# Mutating a minibinder against a bacterial acylphosphatase

The starting design is a 92-residue minibinder that lays its fourth helix across a bacterial acylphosphatase, with some help from its third helix. Every structure and binding effect described here is computed, and none is measured.

Target sequence: MDGMSWSDSSDKNDALHLIVSGRVQGVGFRAWAAREADRLGIKGLVRNLPDGSVEIVAEGAPELLERFCERLEAGNGYSRTDQLQKKRVSPQGFTRFSITY

Starting design: NITEKEFEEKYNILENLLAKEGTEGYKRALKTLRKLHKALKKFKKGKISKKEFKKYMDKFIKDVKAIKGITDKELMYIDMVLSYMEEEYRRQ

Folding the sequences together gives this model.
């Protein structure tokens, strides 16, 4: 119990660099991903890459990041996620989730 | 890749969605969307530079970000339209 004590959650955030491959550009995926991130309290950014994939940097509580990844794998009904690559990165202290065009 | 015909269909839906709202933010974004659409046609014909076309994209993006109360449906169509614009930008 003692080793599981909470401190300020902003000090304990994880961060992930994500690459989503599949039919994920031109299908509203970035807007949908941003909405999902806002619902989960995830901060970061999302953008289209030249190779057809979508890049996301996501910061938040580890459990919420896991839920976010599950949503990205499921897609928005118009998209098809073929692969989700994940890499842990250092938190940058994002204050919102933004779409970069 | 979506086709030009599919893009024009999404563009028309977006144009109508923005036109319904009537507030200043939507009016501004609608104006810059229409300018960007005209610029896209010129850009595809080689009549304006990549740098000029980018300016039209950036202006529309700025105006969309300033809309208060923008809906999820509007954002999805904006994403679809801008994805096509970004692809065309990178094609050159």
């Amino acid at each position: 119990m003692d080793g599981m004590s909470w401190s300020d959650s902003s000090d304990k955030n994880d961060a992930l660099h994500l690459i989503v491959s599949g039919r994920v550009q031109g299908v509203g995926f970035r807007a949908w991903a941003a909405r999902e991130a806002d619902r989960l309290g995830i901060k970061g950014l999302v953008r289209n890459l030249p190779d057809g994939s979508v890049e996301i940097v996501a910061e938040g509580a580890p459990e919420l990041l896991e839920r976010f990844c599950e949503r990205l794998e499921a897609g928005n009904g118009y998209s098809r996620t073929d692969q989700l690559q994940k890499k842990r990165v250092s938190p940058q202290g994002f204050t919102r989730f933004s779409i970069t065009y | 890749n979506i086709t030009e015909k599919e893009f024009e269909e999404k563009y028309n839906i977006l144009e109508n969605l923005l036109a319904k709202e009537g507030t200043e933010g939507y009016k501004r974004a609608l104006k810059t969307l229409r300018k960007l659409h005209k610029a896209l046609k010129k850009f595809k014909k080689g009549k304006i530079s990549k740098k000029e076309f980018k300016k039209y994209m950036d202006k529309f993006i700025k105006d969309v970000k300033a809309i208060k109360g923008i809906t999820d449906k509007e954002l999805m169509y904006i994403d679809m339209v801008l994805s096509y614009m970004e692809e065309e930008y990178r094609r050159q």

Reading along binder helix 4, D72 forms a salt bridge with target R35, and M76 rests on target Y78. Binder D79 and M80 cover the target's G26–V27–G28 loop, while D79, S83 and E86 gather around target R30. The latter two also hydrogen bond to target N48, and binder R90 lies against target P50. The target's terminal residue, Y101, is met by binder L82 and E86, along with I61 from helix 3.

Each mutant is built on and compared with the working design, meaning the best design so far.

## D79→Y/M80→L

D79→Y/M80→L yields a binder predicted to grip the target far less firmly than the starting design. Binder D79 pairs with target R30 and hydrogen bonds to the backbone of target G28, while binder M80 covers target G26 and V27. The mutant cannot be placed reliably. Replacing a compact carboxylate with a large neutral ring is a plausible cause, though the leucine may contribute. Neither mutation is kept.

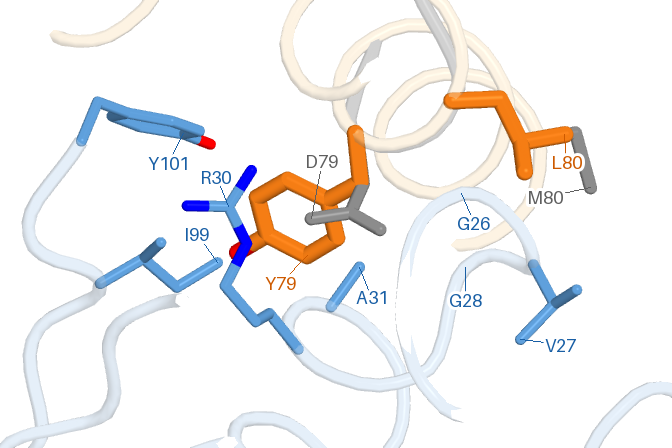
D79→Y/M80→L laid onto the earlier pose, with old side chains in gray, new ones in orange and target residues, including G26, V27, G28 and R30, in blue. Each close-up shows one of several predicted models, with close polar atoms joined by dashes; the text follows the consensus of the predictions, so the two can differ.

## E86→D

Benchmarked against the working design, the E86→D mutant ranks lower for predicted binding. The aspartate on helix 4 still lies against target Y101, but the salt bridge to target R30 and the hydrogen bond to target N48 are gone. The charge is unchanged, so the likely problem is reach, since aspartate is one methylene shorter. E86 stays.

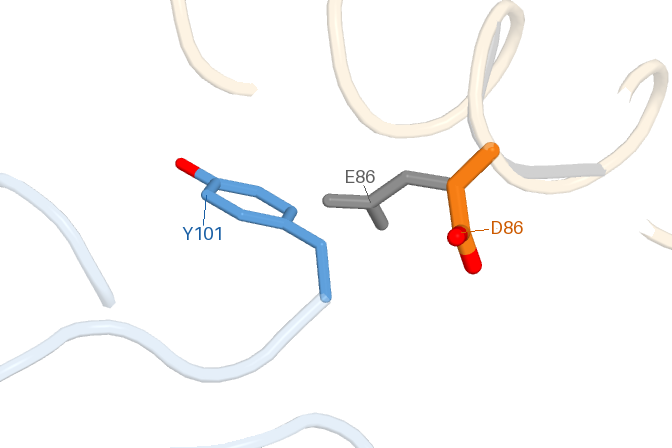
E86→D beside target Y101, with the old binder laid onto the new pose.

## I2→M/R90→W

The computed effect of I2→M/R90→W is a large improvement in binding over the working design. Near the end of helix 4, R90 meets only target P50, whereas tryptophan spreads across target N48, L49 and P50. In the binder's N-terminal loop, I2 has no lasting contact and M2 just grazes target G26. Binder K65 also gains a hydrogen bond to the backbone of target I99.

The broad indole ring looks like the main contributor because it covers more surface, though this pair does not separate the effects. Both mutations enter the working design.

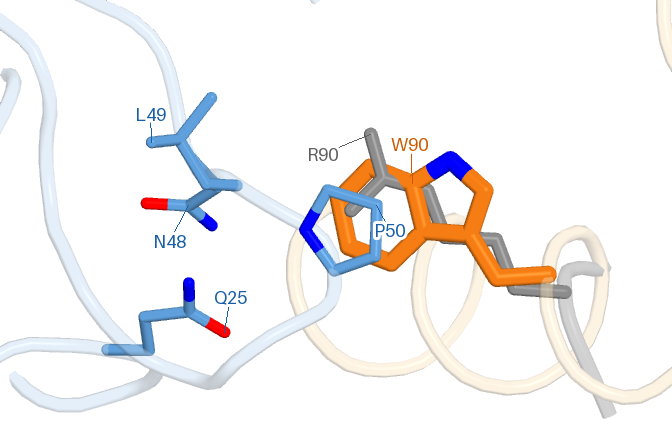
R90→W with target Q25, N48, L49 and P50.

## I61→V/W90→N

Bearing I61→V/W90→N, the binder is expected to bind far less strongly than the working design. Valine preserves the contact between helix 3 and target Y101. Asparagine, however, gives up the tryptophan's coverage of target N48 through P50 and only brushes the proline. That lost packing is the likelier explanation, and the pair is dropped.

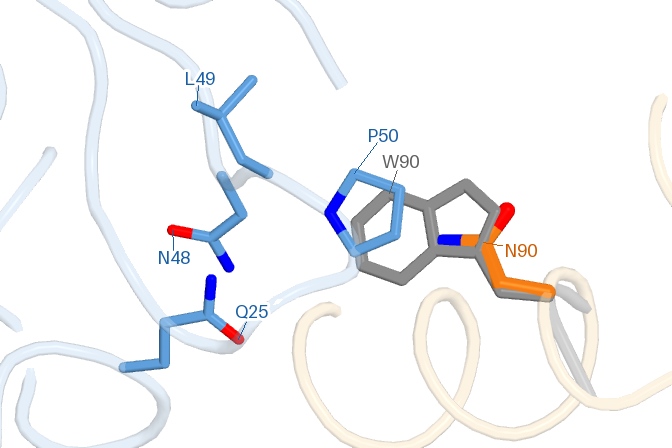
W90→N with target Q25, N48, L49 and P50.

## D79→S/E86→Q

If D79→S/E86→Q goes ahead, the working design is predicted to remain the better binder by far. Both original acids form salt bridges from helix 4 to target R30, and the mutant has no dependable pose. Serine and glutamine can hydrogen bond but carry no charge, which suggests that polarity alone is not enough around this arginine. Both acids stay.

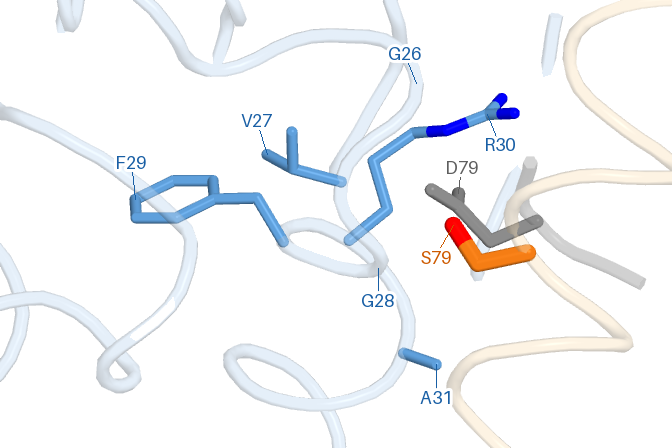
D79→S beside the target stretch from G26 to A31.

## E87→N

The E87→N mutant, set against the working design, is modelled as a roughly equivalent binder. Neither side chain holds a steady contact with the target. One step along a helix turns a side chain by about 100 degrees, which probably explains why this acid is dispensable right next to the sensitive E86. The mutation is not carried forward.

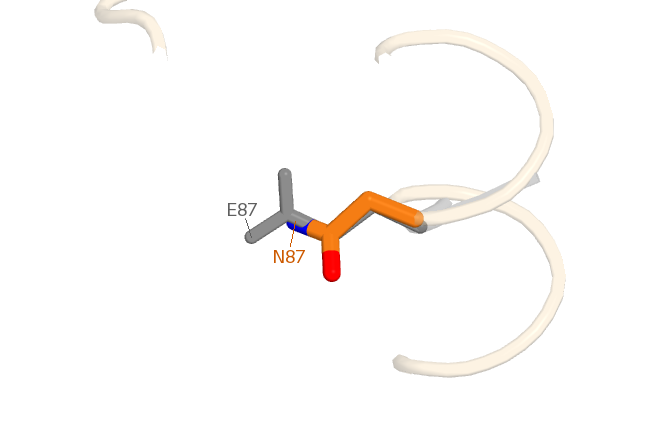
E87→N, with no target residue near enough to be drawn.

## M80→R/E86→L

M80→R/E86→L gives a binder with a far weaker predicted grip than the working design. No trustworthy pose emerges, so only the old contacts offer clues. Arginine puts a charge where M80 lies on target G26 and V27, and leucine cannot reproduce the polar bonds from E86 to target R30 and N48. Either could be costly, and neither is kept.

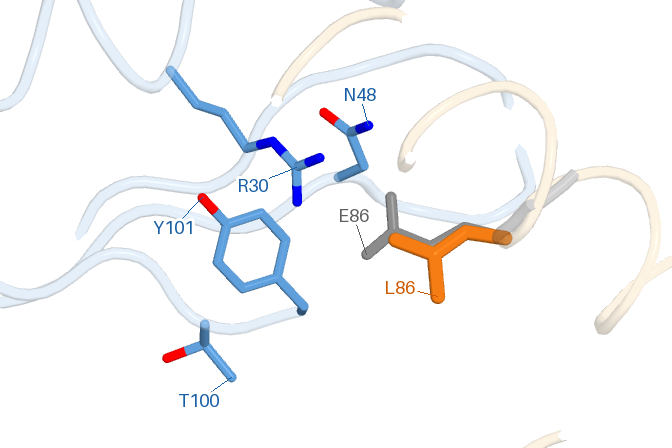
E86→L laid onto the earlier pose, near target R30, N48, T100 and Y101.

## I61→M/M76→K

Compared with the working design, I61→M/M76→K ranks far lower for computed binding. Before the change, binder I61 sits against target Y101 and binder M76 against target Y78. Afterward, the binder's placement is uncertain. Lysine may bring an unwelcome charge to a greasy contact, but its effect cannot be separated from that of the new methionine. The working design is unchanged.

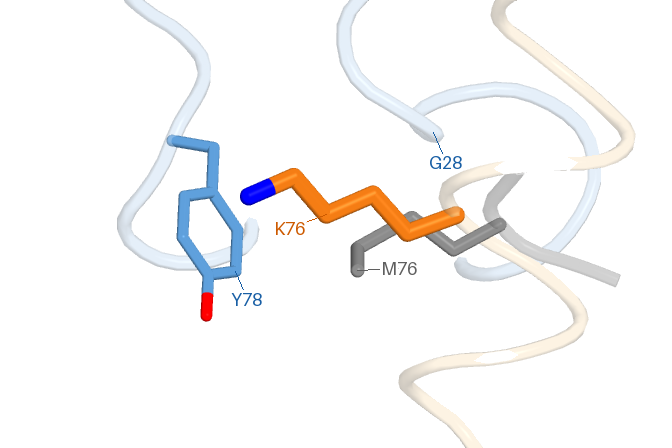
M76→K with target G28 and Y78.

## E86→L

On its own, E86→L sharply reduces predicted binding relative to the working design. The mutant has no reliable pose, and here a single mutation is responsible. Leucine might still offer a hydrophobic surface to target Y101, but it cannot form a salt bridge with target R30 or a side-chain hydrogen bond with target N48. Taken with the aspartate result, this suggests that the site needs both charge and length. Glutamate stays.

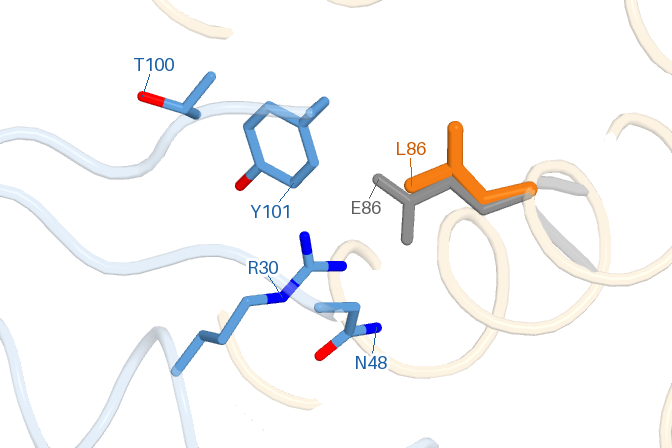
E86→L placed on the earlier pose, among target R30, N48, T100 and Y101.

## M80→Q/L82→I

With M80→Q/L82→I in helix 4, the binder is predicted to bind much less strongly than the working design. Glutamine keeps the methionine's contact with target G26 but loses target V27, while isoleucine still meets target Y101. A polar amide is plausibly a poor partner for valine. The beta-branched isoleucine could also suit the helix less well, so the cause stays open. Both are discarded.

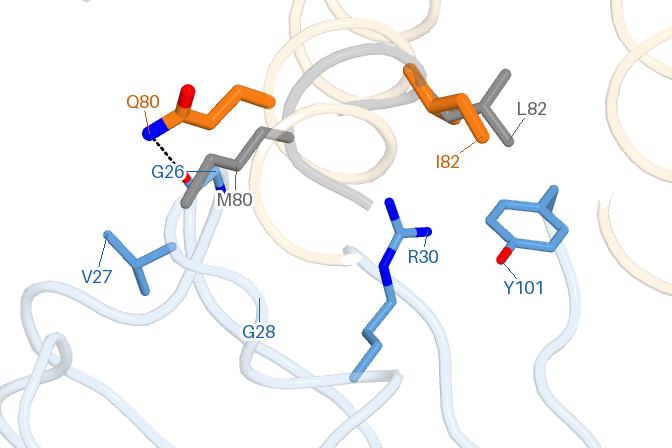
M80→Q/L82→I with target G26, V27, G28, R30 and Y101.

## I70→V/E86→Y

If I70→V/E86→Y is made, the working design is expected to stay far ahead as a binder. I70 sits in a binder loop and only skims target R35, whereas E86 engages target R30, N48 and Y101. The mutant cannot be positioned with confidence. Losing the carboxylate is the likelier cause, in line with the other replacements of E86, and the pair is left behind.

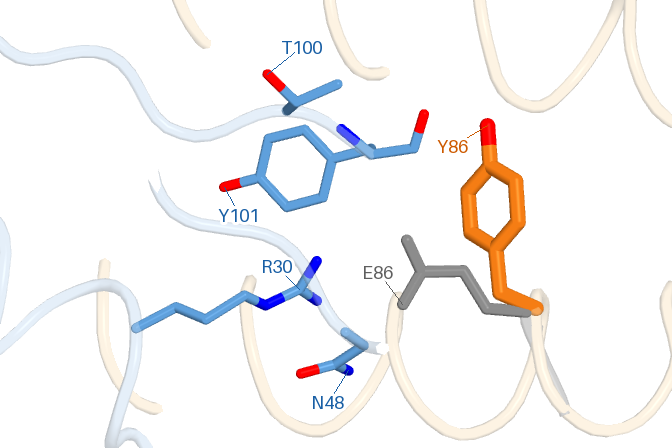
E86→Y laid onto the earlier pose, near target R30, N48, T100 and Y101.

## I78→V/L82→M

Set against the working design, I78→V/L82→M is a stronger predicted binder. Both positions are on helix 4. Before and after, binder residue 78 grazes target Y101 and residue 82 packs against it. Elsewhere, binder D79 gains packing against target R30, while the hydrogen bonds from binder K65 to target I99 and from binder S83 to target R30 disappear.

These contacts do not clearly explain the gain, although flexible methionine may fit the tyrosine ring better. Both mutations join the working design.

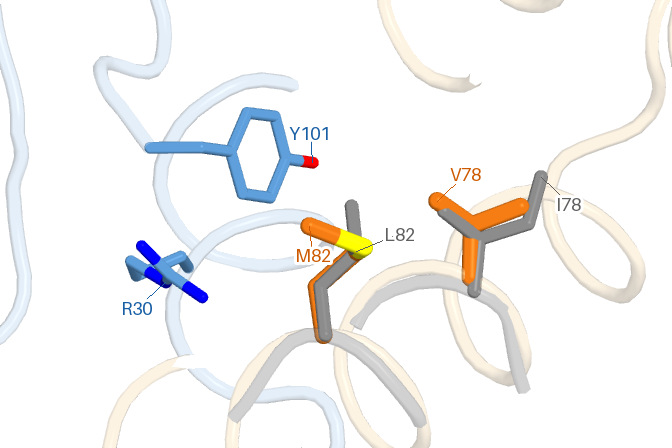
I78→V/L82→M with target R30 and Y101.

## D72→F

The modelled effect of D72→F is improved binding relative to the working design. Early in helix 4, the aspartate's salt bridge to target R35 gives way to phenylalanine packing against A31, W32 and R35 on the target's helix. Binder K65 regains its bond to the backbone of target I99, and binder D79 loses its extra packing on target R30.

An exposed salt bridge competes with water and is often worth little, so covering this partly hydrophobic patch is probably the better trade. F72 is carried forward.

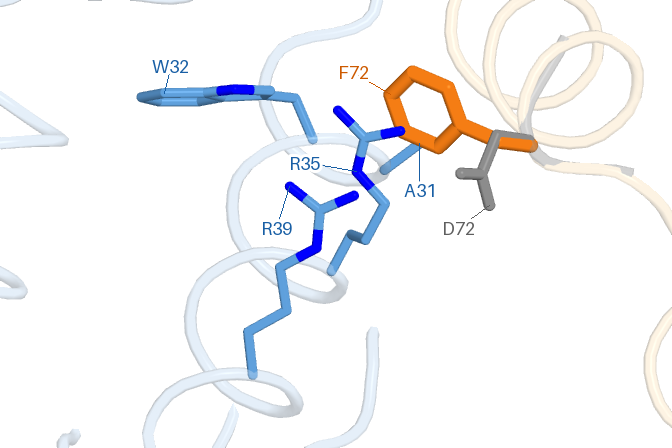
D72→F with target A31, W32, R35 and R39.

## I61→L/W90→A

Carrying I61→L/W90→A, the binder is computed to bind far more weakly than the working design. Leucine still reaches target Y101, but alanine keeps none of the tryptophan's contacts with target N48, L49 and P50. Binder K65 also loses its bond to target I99, while binder D79 gains packing on target R30. Removing the ring is the most evident liability, and neither mutation is kept.

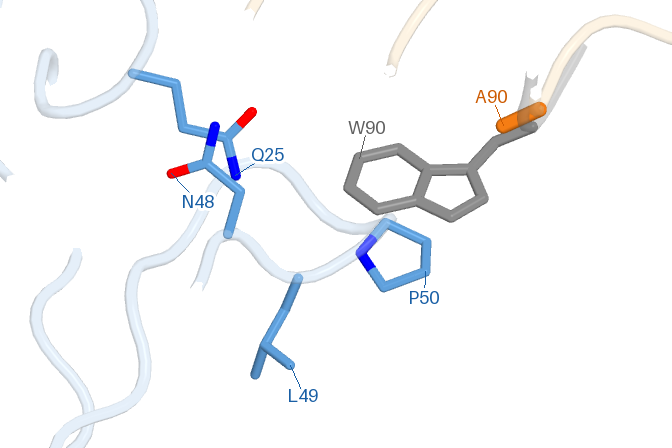
W90→A with target Q25, N48, L49 and P50.

## M76→F

If M76→F goes ahead, the mutant is predicted to roughly match the working design as a binder. In the working design, this helix 4 methionine now rests on target G28 and A31. Phenylalanine keeps G28 and exchanges A31 for target V27 and Y78. One hydrophobic arrangement appears about as useful as the other, so M76 stays.

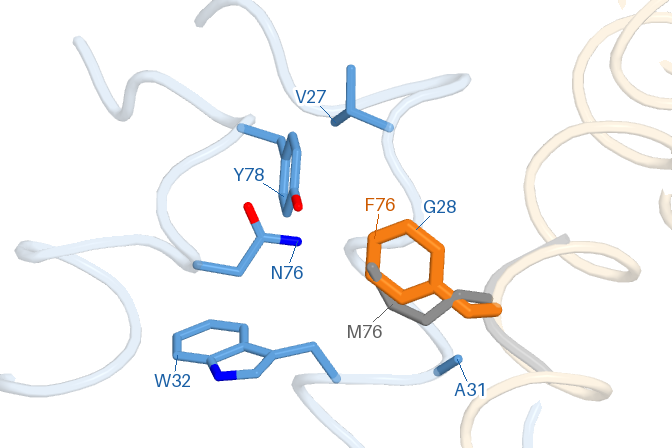
M76→F with target residues including V27, G28, A31 and Y78.

## I61→V/R91→K

Next to the working design, I61→V/R91→K is an approximately equivalent binder in the predictions. Valine meets target Y101 as isoleucine does, and binder position 91, at the end of helix 4, has no persistent contact with either side chain. The apparent tolerance for valine strengthens the inference that W90→N drives the loss in I61→V/W90→N. The working design stays as it is.

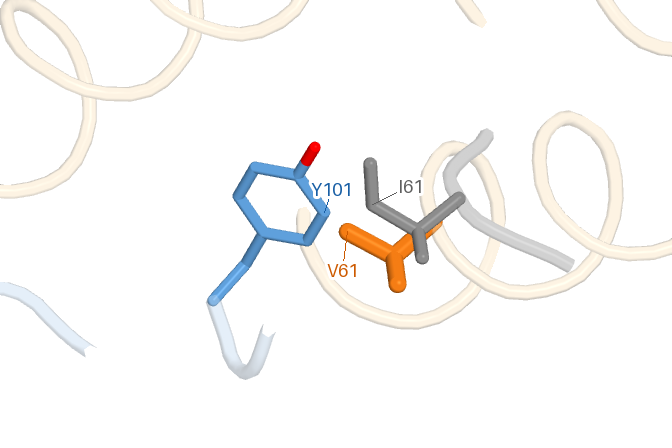
I61→V beside target Y101.

## I61→Q/W90→F

I61→Q/W90→F produces a binder expected to hold the target less firmly than the working design. Glutamine keeps the packing on target Y101 and adds a hydrogen bond to its backbone. Phenylalanine retains target P50 but loses N48 and L49, and binder M2 no longer packs against target G26. The smaller ring may cover too little of the site, though a cost from glutamine cannot be excluded. The pair is dropped.

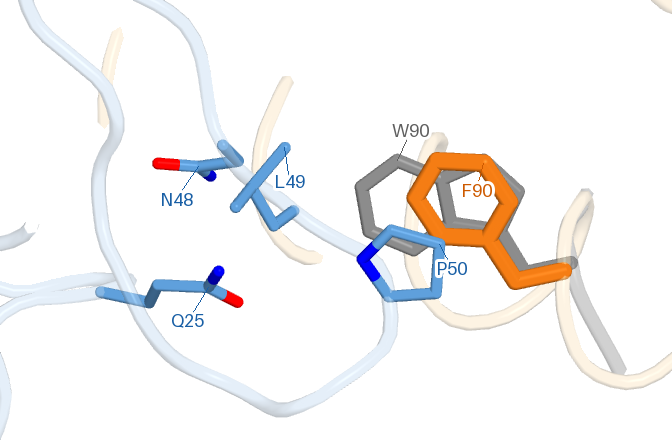
W90→F with target Q25, N48, L49 and P50.

## D79→L/E86→H

Benchmarked against the working design, D79→L/E86→H ranks far lower for predicted binding. It removes both acids that pair with target R30, and no credible pose is found. The leucine side chain cannot hydrogen bond to the backbone of target G28, and histidine offers no negative charge. As with D79→S/E86→Q, disruption of this polar network is the probable cause. Both acids are retained.

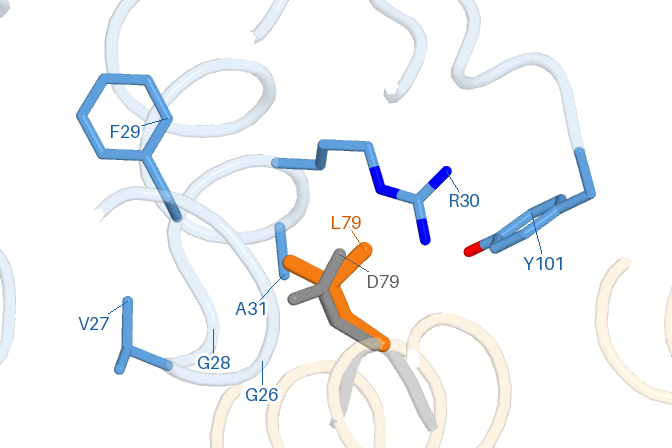
D79→L laid onto the earlier pose, beside target G26 through A31 and Y101.

## S83→D/W90→N

The predicted effect of S83→D/W90→N is a large drop in binding from the working design. Aspartate keeps the serine's hydrogen bonds to target N48 and the G26 backbone, adding a salt bridge to target R30 and packing on target Q25 and G26. Asparagine at binder position 90 makes no stable contact. Meanwhile, binder D79 switches its hydrogen bond from the backbone of target G28 to that of R30, and binder K65 lets go of target I99.

Losing the tryptophan's packing probably outweighs anything the aspartate adds, but S83→D alone is untested. Neither is kept.

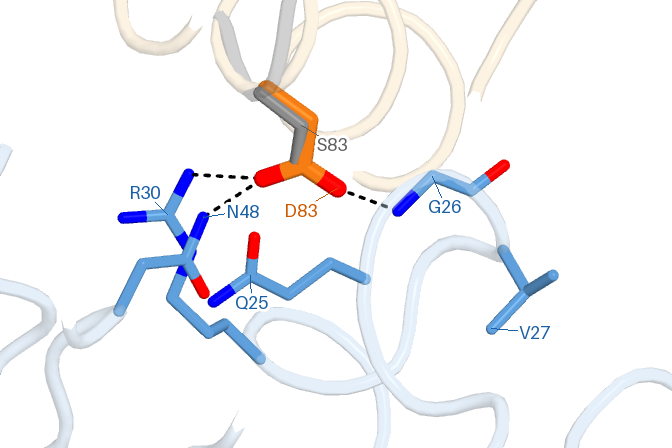
S83→D with target Q25, G26, V27, R30 and N48.

## The final design: I2→M/D72→F/I78→V/L82→M/R90→W

The best design overall is the working design as it stands after D72→F. It ranks far above the start for predicted binding, and its interface is modelled with confidence.

Final sequence: NMTEKEFEEKYNILENLLAKEGTEGYKRALKTLRKLHKALKKFKKGKISKKEFKKYMDKFIKDVKAIKGITFKELMYVDMVMSYMEEEYWRQ

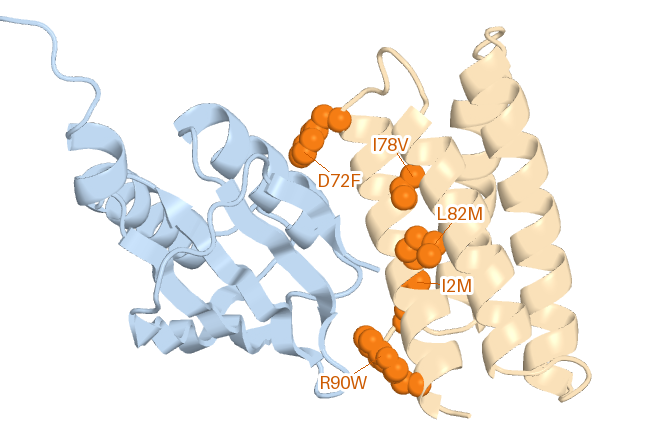
The whole final complex, with the target in pale blue, the binder in pale orange and side chains that differ from the start as orange spheres.

## What this target wants from a binder

The predictions favor an acidic center on helix 4, with D79 and E86 pairing with target R30 and binder S83 hydrogen bonding to target G26 and N48. The case for E86 is the most direct, since even aspartate falls short. Every mutant lacking D79 also fares badly, though each carries a second mutation.

On either side of that center, they favor aromatic rings: binder F72 against target A31, W32 and R35, and binder W90 across target N48, L49 and P50. Hydrophobic side chains fill in the rest, with binder M80 on target G26 and V27, and binder M82 and I61 on target Y101. There appears to be room for valine at binder position 61 and phenylalanine at 76. Binder M2 and K65 add contacts whose individual worth is untested.

On this computed evidence, avoid neutralizing the acids around target R30, shortening binder E86 or shrinking binder W90. Be wary, too, of polar or charged side chains at binder positions 76 and 80, although that warning rests on paired mutations.